Notebook: mutants of a 66-residue minibinder against a fungal fascin domain

Target: fascin domain-containing protein from Fusarium; the sequence shown may be one domain of it.

Target sequence: MVRSCPWWPAHRRSHGQQHKTKVEGNAYHDHNWGNVPMEKILDNWLWGRADVGGLSIVSTSVRFRQDYGDREVPLLFVVRGNEVLVDVSDGQLVCLEGVKIAQPDTGKPTSSDCIYLVKSAGDNLAQVRFDGQQKVIASFPYPTTSDEWETWYTRYAGLVTINIKEGNKRVYVSDHGSLEVMDFFGRRKV

Starting binder: DDEKAARRFMYRVTDMLTRAGEGEMTEEEVREAGRELRAYARKHGLELDSMIDKMVEFALFIVRRN

Computed backbone of the complex, before any changes:
């Protein structure tokens, strides 16, 4: 399961960009939750990406199904050149999902505006907002083992804003980026 | 109108989070902002109670550490 998502492990461990899509040819390629397909335990994934003011930003938020507590597991990775400024996950990071916009092909409300907030050390090191000025630039069903549901991939283009404290200076910049949604309950098959 | 309301809501959230992070808010001010944002969201039919709860929890965490 994880091997079909080149972003997740590479972005957590990488010093670089998404170009490190060849994560590992090891047991990591069999990362199902106890050999259970991800669509049986997850509701959706969010991936955010932007290059803003010389910063490379990658974010992820995984939401578990209601049966599994409806829990979110966020990740945020921010790099300037070769320097990792932010590499945080659950426990040090919160993802706030704002108003959802209906997906144009399925009609299902999907995340189009969210904010990642860093909690570390009592410092508000970074806030990253994927703005709700979304334009759908890709939309299609994705392979699934589900008999009842199509998994639906959507890519939104929009404005990404980062507010980050680097030492004694605050950097607050915006530029174009994307937010991708893998919705394991995207559209009912029957 | 609902789009305007949602946009204004998100601006108020980011503004409040920035002020909390800069040490410009007390716990009571955070709680009051949360109540005001919840009333605003409900007035405009925005189902954001859970998001607001998480926002307030985060802001209180930041304020208490400052």
């Amino acid at each position: 399961m994880v091997r079909s998502c080149p972003w997740w492990p590479a972005h957590r461990r990488s010093h670089g960009q998404q170009h490190k899509t060849k994560v590992e040819g090891n047991a990591y390629h069999d990362h199902n939750w106890g050999n259970v397909p991800m669509e049986k335990i997850l509701d959706n994934w969010l991936w955010g990406r932007a290059d803003v003011g010389g910063l490379s930003i990658v974010s992820t938020s995984v939401r578990f199904r209601q049966d599994y507590g409806d829990r979110e597991v966020p990740l945020l990775f921010v790099v300037r050149g070769n320097e990792v400024l932010v590499d945080v996950s659950d426990g040090q990071l919160v993802c706030l999902e704002g108003v959802k916009i209906a997906q144009p092909d399925t009609g299902k409300p999907t995340s189009s505006d969210c904010i990642y907030l860093v909690k570390s050390a009592g410092d508000n090191l970074a806030q990253v907002r994927f703005d709700g000025q979304q334009k759908v630039i890709a939309s299609f069903p994705y392979p699934t083992t589900s008999d009842e549901w199509e998994t639906w991939y959507t890519r939104y283009a929009g404005l990404v804003t980062i507010n980050i404290k680097e030492g004694n200076k605050r950097v607050y910049v915006s530029d174009h980026g994307s937010l991708e949604v893998m919705d394991f309950f995207g559209r009912r098959k029957v | 109108d609902d789009e305007k309301a949602a946009r204004r809501f998100m601006y108020r959230v980011t503004d409040m989070l920035t002020r909390a992070g800069e040490g410009e808010m007390t716990e009571e001010e955070v709680r009051e902002a949360g109540r005001e944002l919840r009333a605003y969201a409900r007035k405009h039919g925005l189902e954001l109670d859970s998001m607001i709860d998480k926002m307030v929890e985060f802001a209180l965490f930041i304020v208490r550490r400052n």

The poses and binding effects reported here, however plausible, are all computed; none has been measured.

1. L48Y / the target: strongly unfavorable, by prediction. The starting design is the first parent, and it stays the parent. Leu48 lies in the binder's loop before helix 3, where it packs against Gly98 and Val99 of the target. In the mutant, Tyr48 has no reliably modelled position. Tyrosine is larger and more polar than leucine, so it may fit poorly against this small, greasy patch.

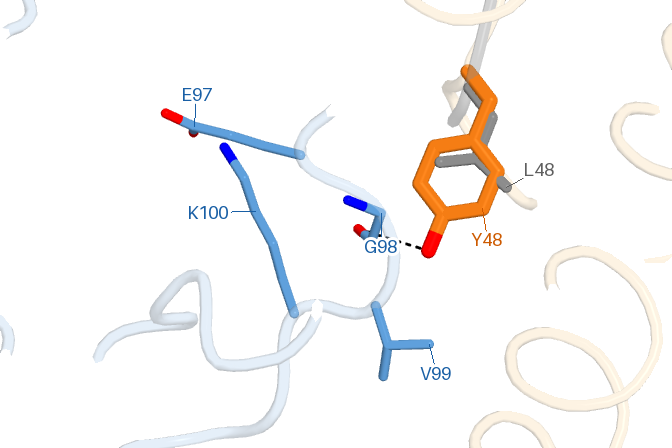
L48Y, with the old side chain in gray, the new one in orange and target residues Glu97, Gly98, Val99 and Lys100 in blue. Throughout, dashed lines are the polar contacts of just the one model drawn; the discussion ignores those that don't recur across predictions.

2. Note on M51L: predicted binding goes down, by a wide margin. The parent is kept. Met51, on binder helix 3, rests on target Leu96. In the mutant the whole binder is modelled in a different pose, and Leu51 now packs against target Trp33. Both side chains are hydrophobic, so the loss of greasy character is not the issue. The contacts do not say why so mild a mutation moves the binder.

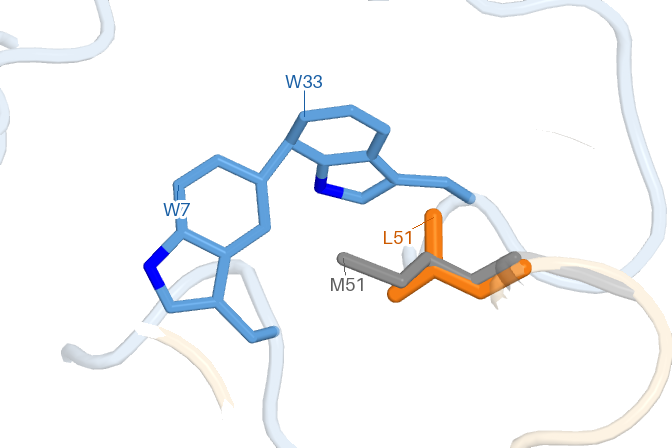
M51L, with the old binder laid onto the new pose, near target residues Trp7 and Trp33.

3. It is binding to the target that is assessed for the R7T/M51R variant; the variant is predicted to bind far less strongly than the parent, which remains in place. Binder Arg7, on helix 1, only grazes target Gln133, while Met51 packs on target Leu96. Neither Thr7 nor Arg51 settles into a dependable modelled position. A charged arginine is probably a poor partner for Leu96, but the two mutations come together and their effects cannot be separated.

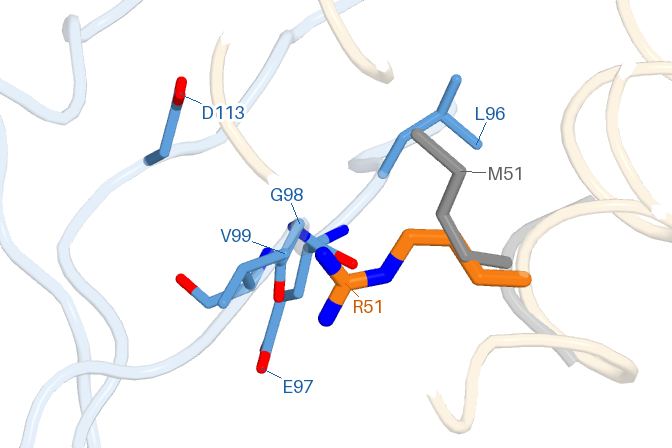
M51R, laid onto the earlier design's pose, near target residues Leu96, Glu97, Gly98, Val99 and Asp113.

4. G21R / the target: predicted to be strongly unfavorable. The parent does not change. Gly21 sits toward the end of binder helix 1 and has no lasting contact with the target. The model cannot place Arg21 with confidence either. Since glycine has no side chain and arginine a long, charged one, crowding is a possible cause.

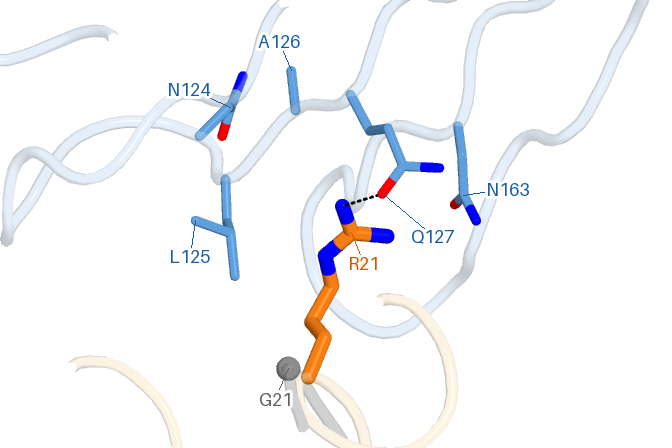
G21R, near target residues Asn124, Leu125, Ala126, Gln127 and Asn163.

5. Note on Y11W/N66L: binding goes down sharply in the prediction, and the parent carries on. Tyr11, on binder helix 1, lightly meets target Arg129; Asn66, the last binder residue, lightly meets target Gly122. Both new side chains lack a trustworthy position. The old contacts are slight, so they do not explain so large a loss, and the pair leaves open which mutation matters.

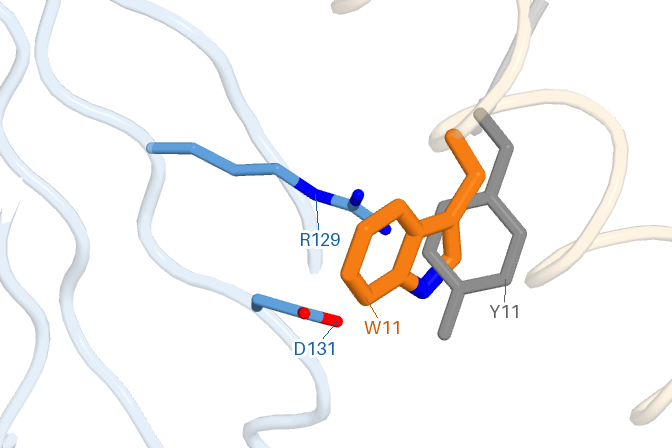
Y11W, near target residues Arg129 and Asp131.

6. It is again binding to the target that is assessed, now for the Y11K/R65L variant; the variant is expected to bind much less strongly than the parent, which is retained. Lys11 still brushes target Arg129, as Tyr11 does. On helix 3, binder Arg65 packs on target Ala121, whereas Leu65 has only a passing contact with target Ser120. Lys11 also brings a positive charge toward an arginine, which may hurt, though the share of each mutation is unknown.

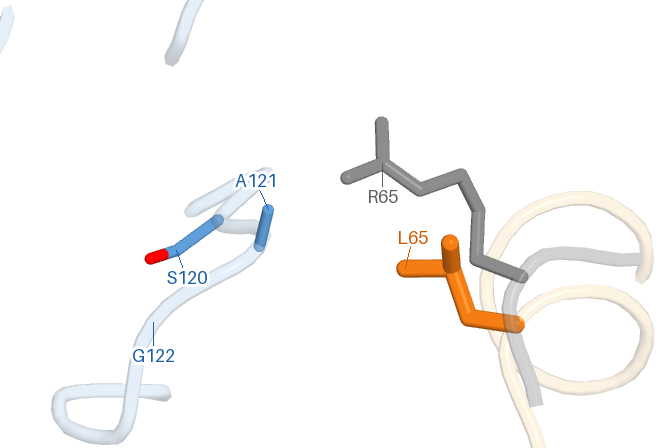
R65L, near target residues Ser120, Ala121 and Gly122.

7. E22N / the target: no effect to speak of, as predicted. The mutation is not carried forward. Glu22, near the end of binder helix 1, forms a salt bridge with target Arg170. Asn22 has no negative charge to offer and keeps no steady contact with the target. Binder Leu48 also loses its packing on target Gly98. The salt bridge therefore seems to contribute little here, though the contacts do not show what makes up for it.

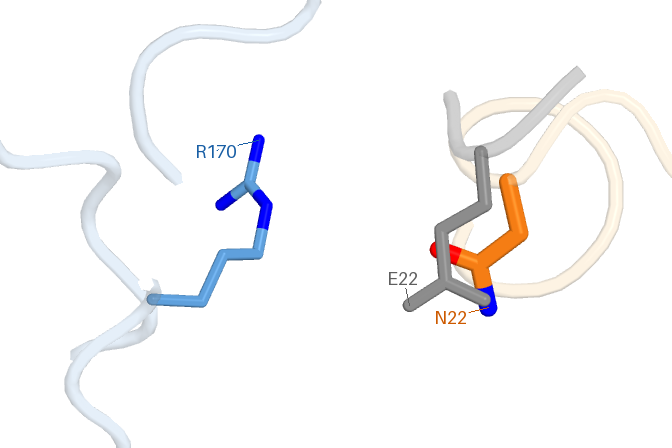
E22N, near target residue Arg170.

8. Note on V13E: the prediction has binding going down by a large amount. The parent holds. Val13, on binder helix 1, lies at the margin of target Leu96 and Ile115, touching both only lightly. Glu13 has no well-defined modelled position. A negative charge beside two hydrophobic residues is likely unwelcome, even where the original contact is small.

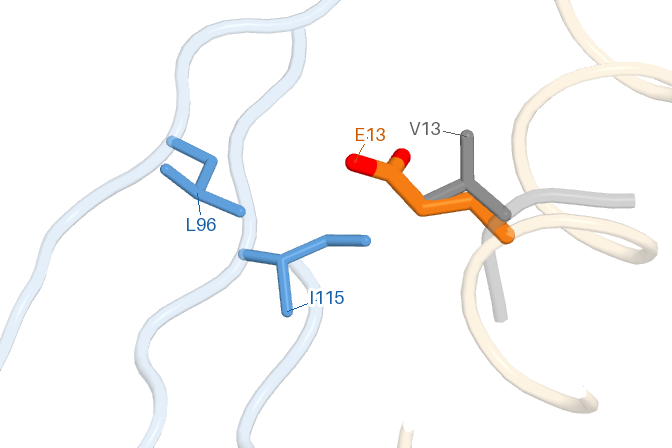
V13E, near target residues Leu96 and Ile115.

9. For the R7G/L46R variant, binding to the target is predicted to be far weaker than the parent's, so the parent stays. Gly7 gives up Arg7's faint contact with target Gln133. Leu46, in the binder loop, packs on target Val99; Arg46 keeps that packing, and its side chain adds a hydrogen bond to the backbone of target Lys100. Binder Leu48 loses target Gly98. The new hydrogen bond evidently does not rescue the mutant, and the contacts do not settle which mutation does the harm.

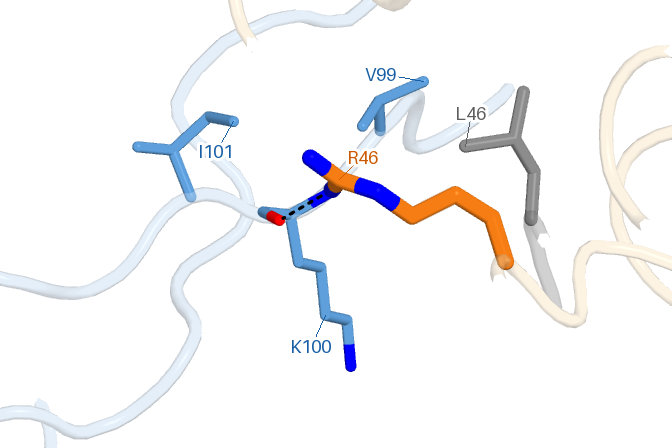
L46R, near target residues Val99, Lys100 and Ile101.

10. M10R/F58V / the target: strongly unfavorable in the model. The parent is unchanged. Met10, on binder helix 1, packs on target Gly98, Asp113 and Ile115. Phe58, on helix 3, covers target Leu117, Val118 and Lys119. Neither Arg10 nor Val58 has a position the model can vouch for. Valine is smaller than phenylalanine and has no ring, so it may cover less of the surface, but M10R could equally be to blame.

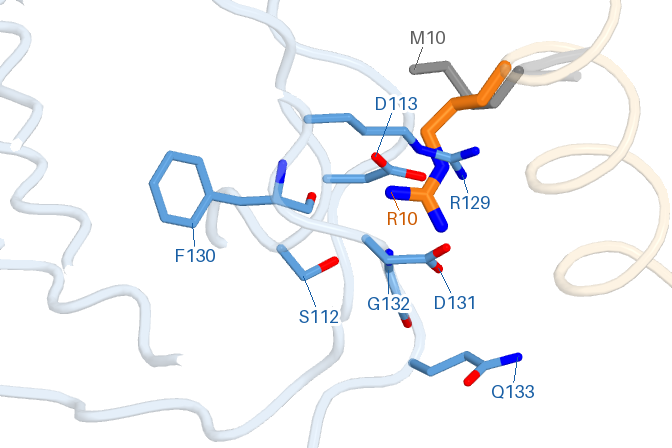
M10R, laid onto the earlier design's pose, near target residues Ser112, Asp113, Arg129, Phe130, Asp131, Gly132 and Gln133.

11. Note on F58Y: predicted binding goes up, plainly, and this mutant becomes the parent. Tyr58 keeps Phe58's packing on target Leu117, Val118 and Lys119, and its side chain adds a hydrogen bond to the backbone of Val118. Binder Arg65 gains a side-chain hydrogen bond to the backbone of target Lys119. In exchange, binder Thr14 loses target Ile115 and Leu48 loses target Gly98. The likely benefit is that tyrosine keeps the aromatic ring while adding a polar group.

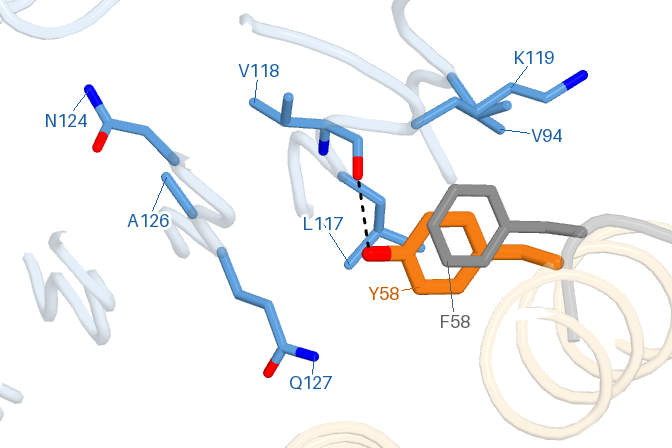
F58Y, near target residues Val94, Leu117, Val118, Lys119, Asn124, Ala126 and Gln127.

12. It is binding to the target that is assessed for the E3Q/Y58Q variant; the variant is predicted to bind far less strongly than the new parent, which stays. Gln58 packs on target Val94 and Lys119 and hydrogen-bonds to Lys119, but the packing on Leu117 and Val118 and the bond to the Val118 backbone are gone. Gln3, on helix 1, only skims target Ile101 and Gln133. Binder Arg7 gains a salt bridge with target Asp131 but comes close to Arg129, and Met10 gains target Cys114. Binder Leu17 loses its backbone hydrogen bond to target Gln127, and Arg65 its bond to the Lys119 backbone. Glutamine is polar but has no ring, which probably matters at position 58, although E3Q is not ruled out.

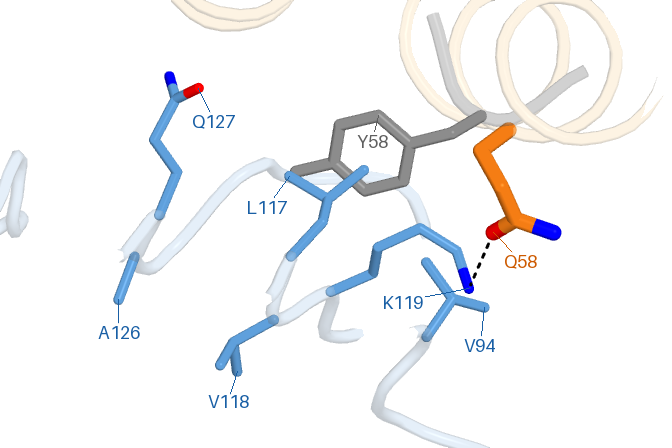
Y58Q, near target residues Val94, Leu117, Val118, Lys119, Ala126 and Gln127.

13. L17F/T18Q / the target: strongly unfavorable, as computed. The parent is kept. Leu17, on binder helix 1, packs on target Leu117, and its backbone hydrogen-bonds to Gln127. Neighboring Thr18 lightly touches target Gln127, Asn163 and Tyr172. Neither Phe17 nor Gln18 can be placed with confidence. Both new side chains are larger, so crowding is plausible, with no way to divide the blame.

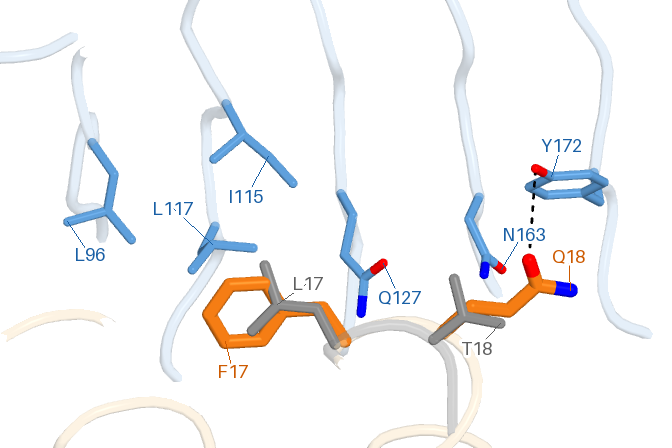
L17F and T18Q, near target residues Leu96, Ile115, Leu117, Gln127, Asn163 and Tyr172.

14. Note on M10W: binding is expected to go down, and by a lot. The parent remains. In this parent, Met10 packs on target Gly98, Asp113, Ile115 and Arg129. Trp10 has no reliable modelled position. Tryptophan is hydrophobic too, so its bulk and rigidity are the likelier problem.

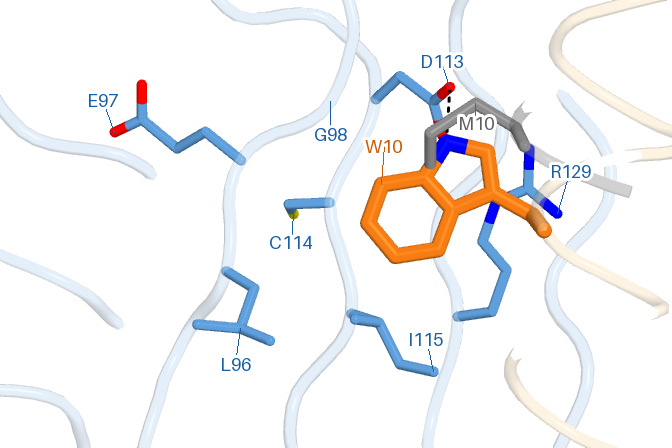
M10W, near target residues Leu96, Glu97, Gly98, Asp113, Cys114, Ile115 and Arg129.

15. The M10T/Y58V variant is likewise assessed for binding to the target, and it is predicted to bind much less strongly than the parent, which is retained. Met10 and Tyr58 both make broad contacts, the latter with a hydrogen bond to the Val118 backbone. Thr10 and Val58 both lack a confident placement. Each is smaller than the residue it replaces, and Val58 can offer neither ring nor hydroxyl, so lost coverage is a reasonable guess for the pair.

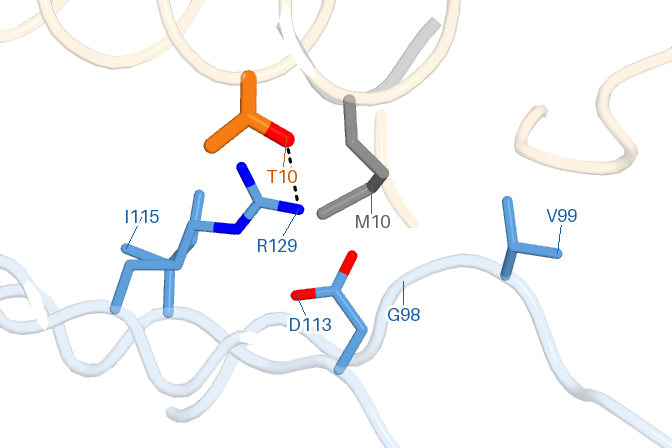
M10T, near target residues Gly98, Val99, Asp113, Ile115 and Arg129.

16. M51F / the target: strongly unfavorable, again by prediction. The parent stands. Phe51 makes more contacts than Met51, packing on target Leu96, Glu97, Gly98 and Ile115. Elsewhere, binder Thr14 gains target Tyr172, Thr18 a hydrogen bond to Asn163, and Gly21 a backbone hydrogen bond to Arg170. Against this, Met10 loses target Gly98, while Leu17 loses both its packing on Leu117 and its backbone bond to Gln127. The bulkier ring may disturb how helix 1 sits.

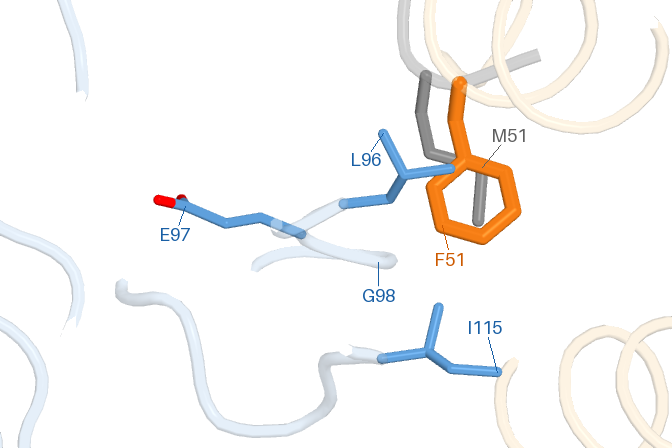
M51F, near target residues Leu96, Glu97, Gly98 and Ile115.

17. Note on A6L: predicted binding goes down markedly, and the parent continues. Ala6, near the start of binder helix 1, packs on target Val99. Leu6 has no dependable position in the model. Leucine suits a valine in polarity, so its extra size is the more likely fault.

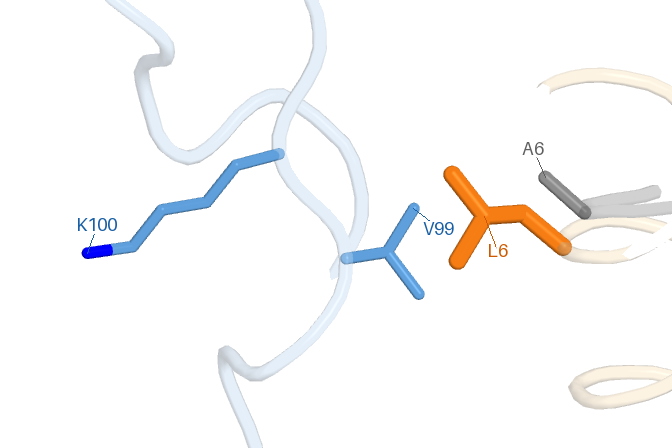
A6L, near target residues Val99 and Lys100.

18. It is binding to the target that is assessed for the A6G/G21S variant; the variant is predicted to bind more strongly than the parent, by a plain margin, and replaces it. Gly6 keeps only a light touch on target Val99. Ser21 comes near target Gln127, Asn163 and Arg170, where Gly21 has no steady contact. Binder Met10 gains target Val99, Lys54 gains Val94, and Ile62 gains Leu125. Less bulk at position 6 may let helix 1 sit closer, but the gain belongs to the pair, and neither mutation can be credited alone.

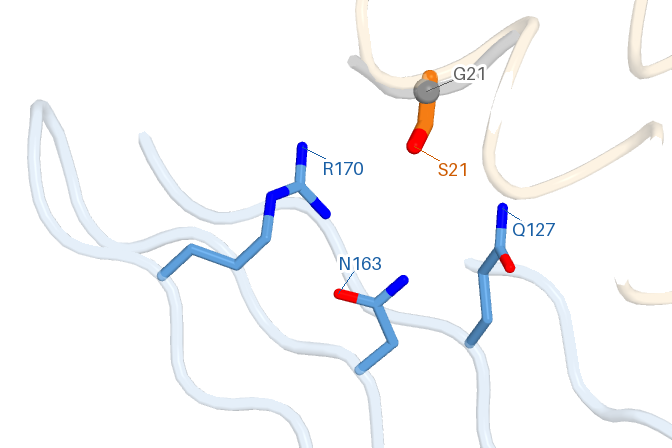
G21S, near target residues Gln127, Asn163 and Arg170.

The overall best is this last mutant, which carries A6G, G21S and F58Y and is predicted to bind far more strongly than the starting design.

Final binder: DDEKAGRRFMYRVTDMLTRASEGEMTEEEVREAGRELRAYARKHGLELDSMIDKMVEYALFIVRRN

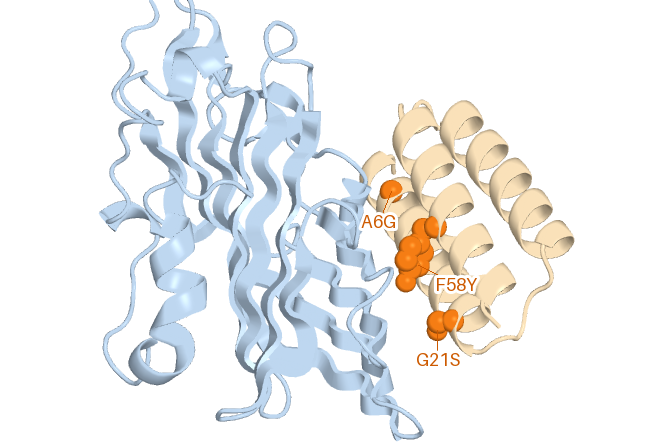
The whole final complex, with the target in pale blue, the binder in pale orange and the side chains that differ from the start as orange spheres.

What this target wants from a binder, as far as the predictions go, is a snug, mostly hydrophobic face with a few well-placed polar contacts. Position 58 is the clearest case: an aromatic ring over target Leu117, Val118 and Lys119 is favored, and tyrosine, which also bonds to the Val118 backbone, is favored over phenylalanine. Valine and glutamine fare badly there, though always alongside a second mutation.

Methionine is favored at position 51, against target Leu96: leucine and phenylalanine each fail alone, and arginine fails in a pair. Methionine is also favored at position 10, by target Gly98, Val99, Asp113 and Ile115. Tryptophan fails there alone, and arginine and threonine fail in pairs. Leucine is the better choice at 48 than tyrosine, and probably at 17, where phenylalanine is tried only together with T18Q. Position 13 disfavors a negative charge.

Where helix 1 runs close to the target, small residues look safest. Leucine at 6 and arginine at 21 are each predicted to be costly, while glycine at 6 with serine at 21 is favorable as a pair.

Among the polar contacts, Lys54 forms a salt bridge with target Glu72 and a side-chain hydrogen bond to the Cys95 backbone. It looks worth keeping, but no mutant tests it. Arg65 bonds to the Lys119 backbone, and its one replacement, leucine, fails in a pair. The salt bridge from Glu22 to target Arg170 appears dispensable. The main things to avoid are added bulk in tight places, charge set against target Leu96 and Ile115, and the loss of the ring at 58.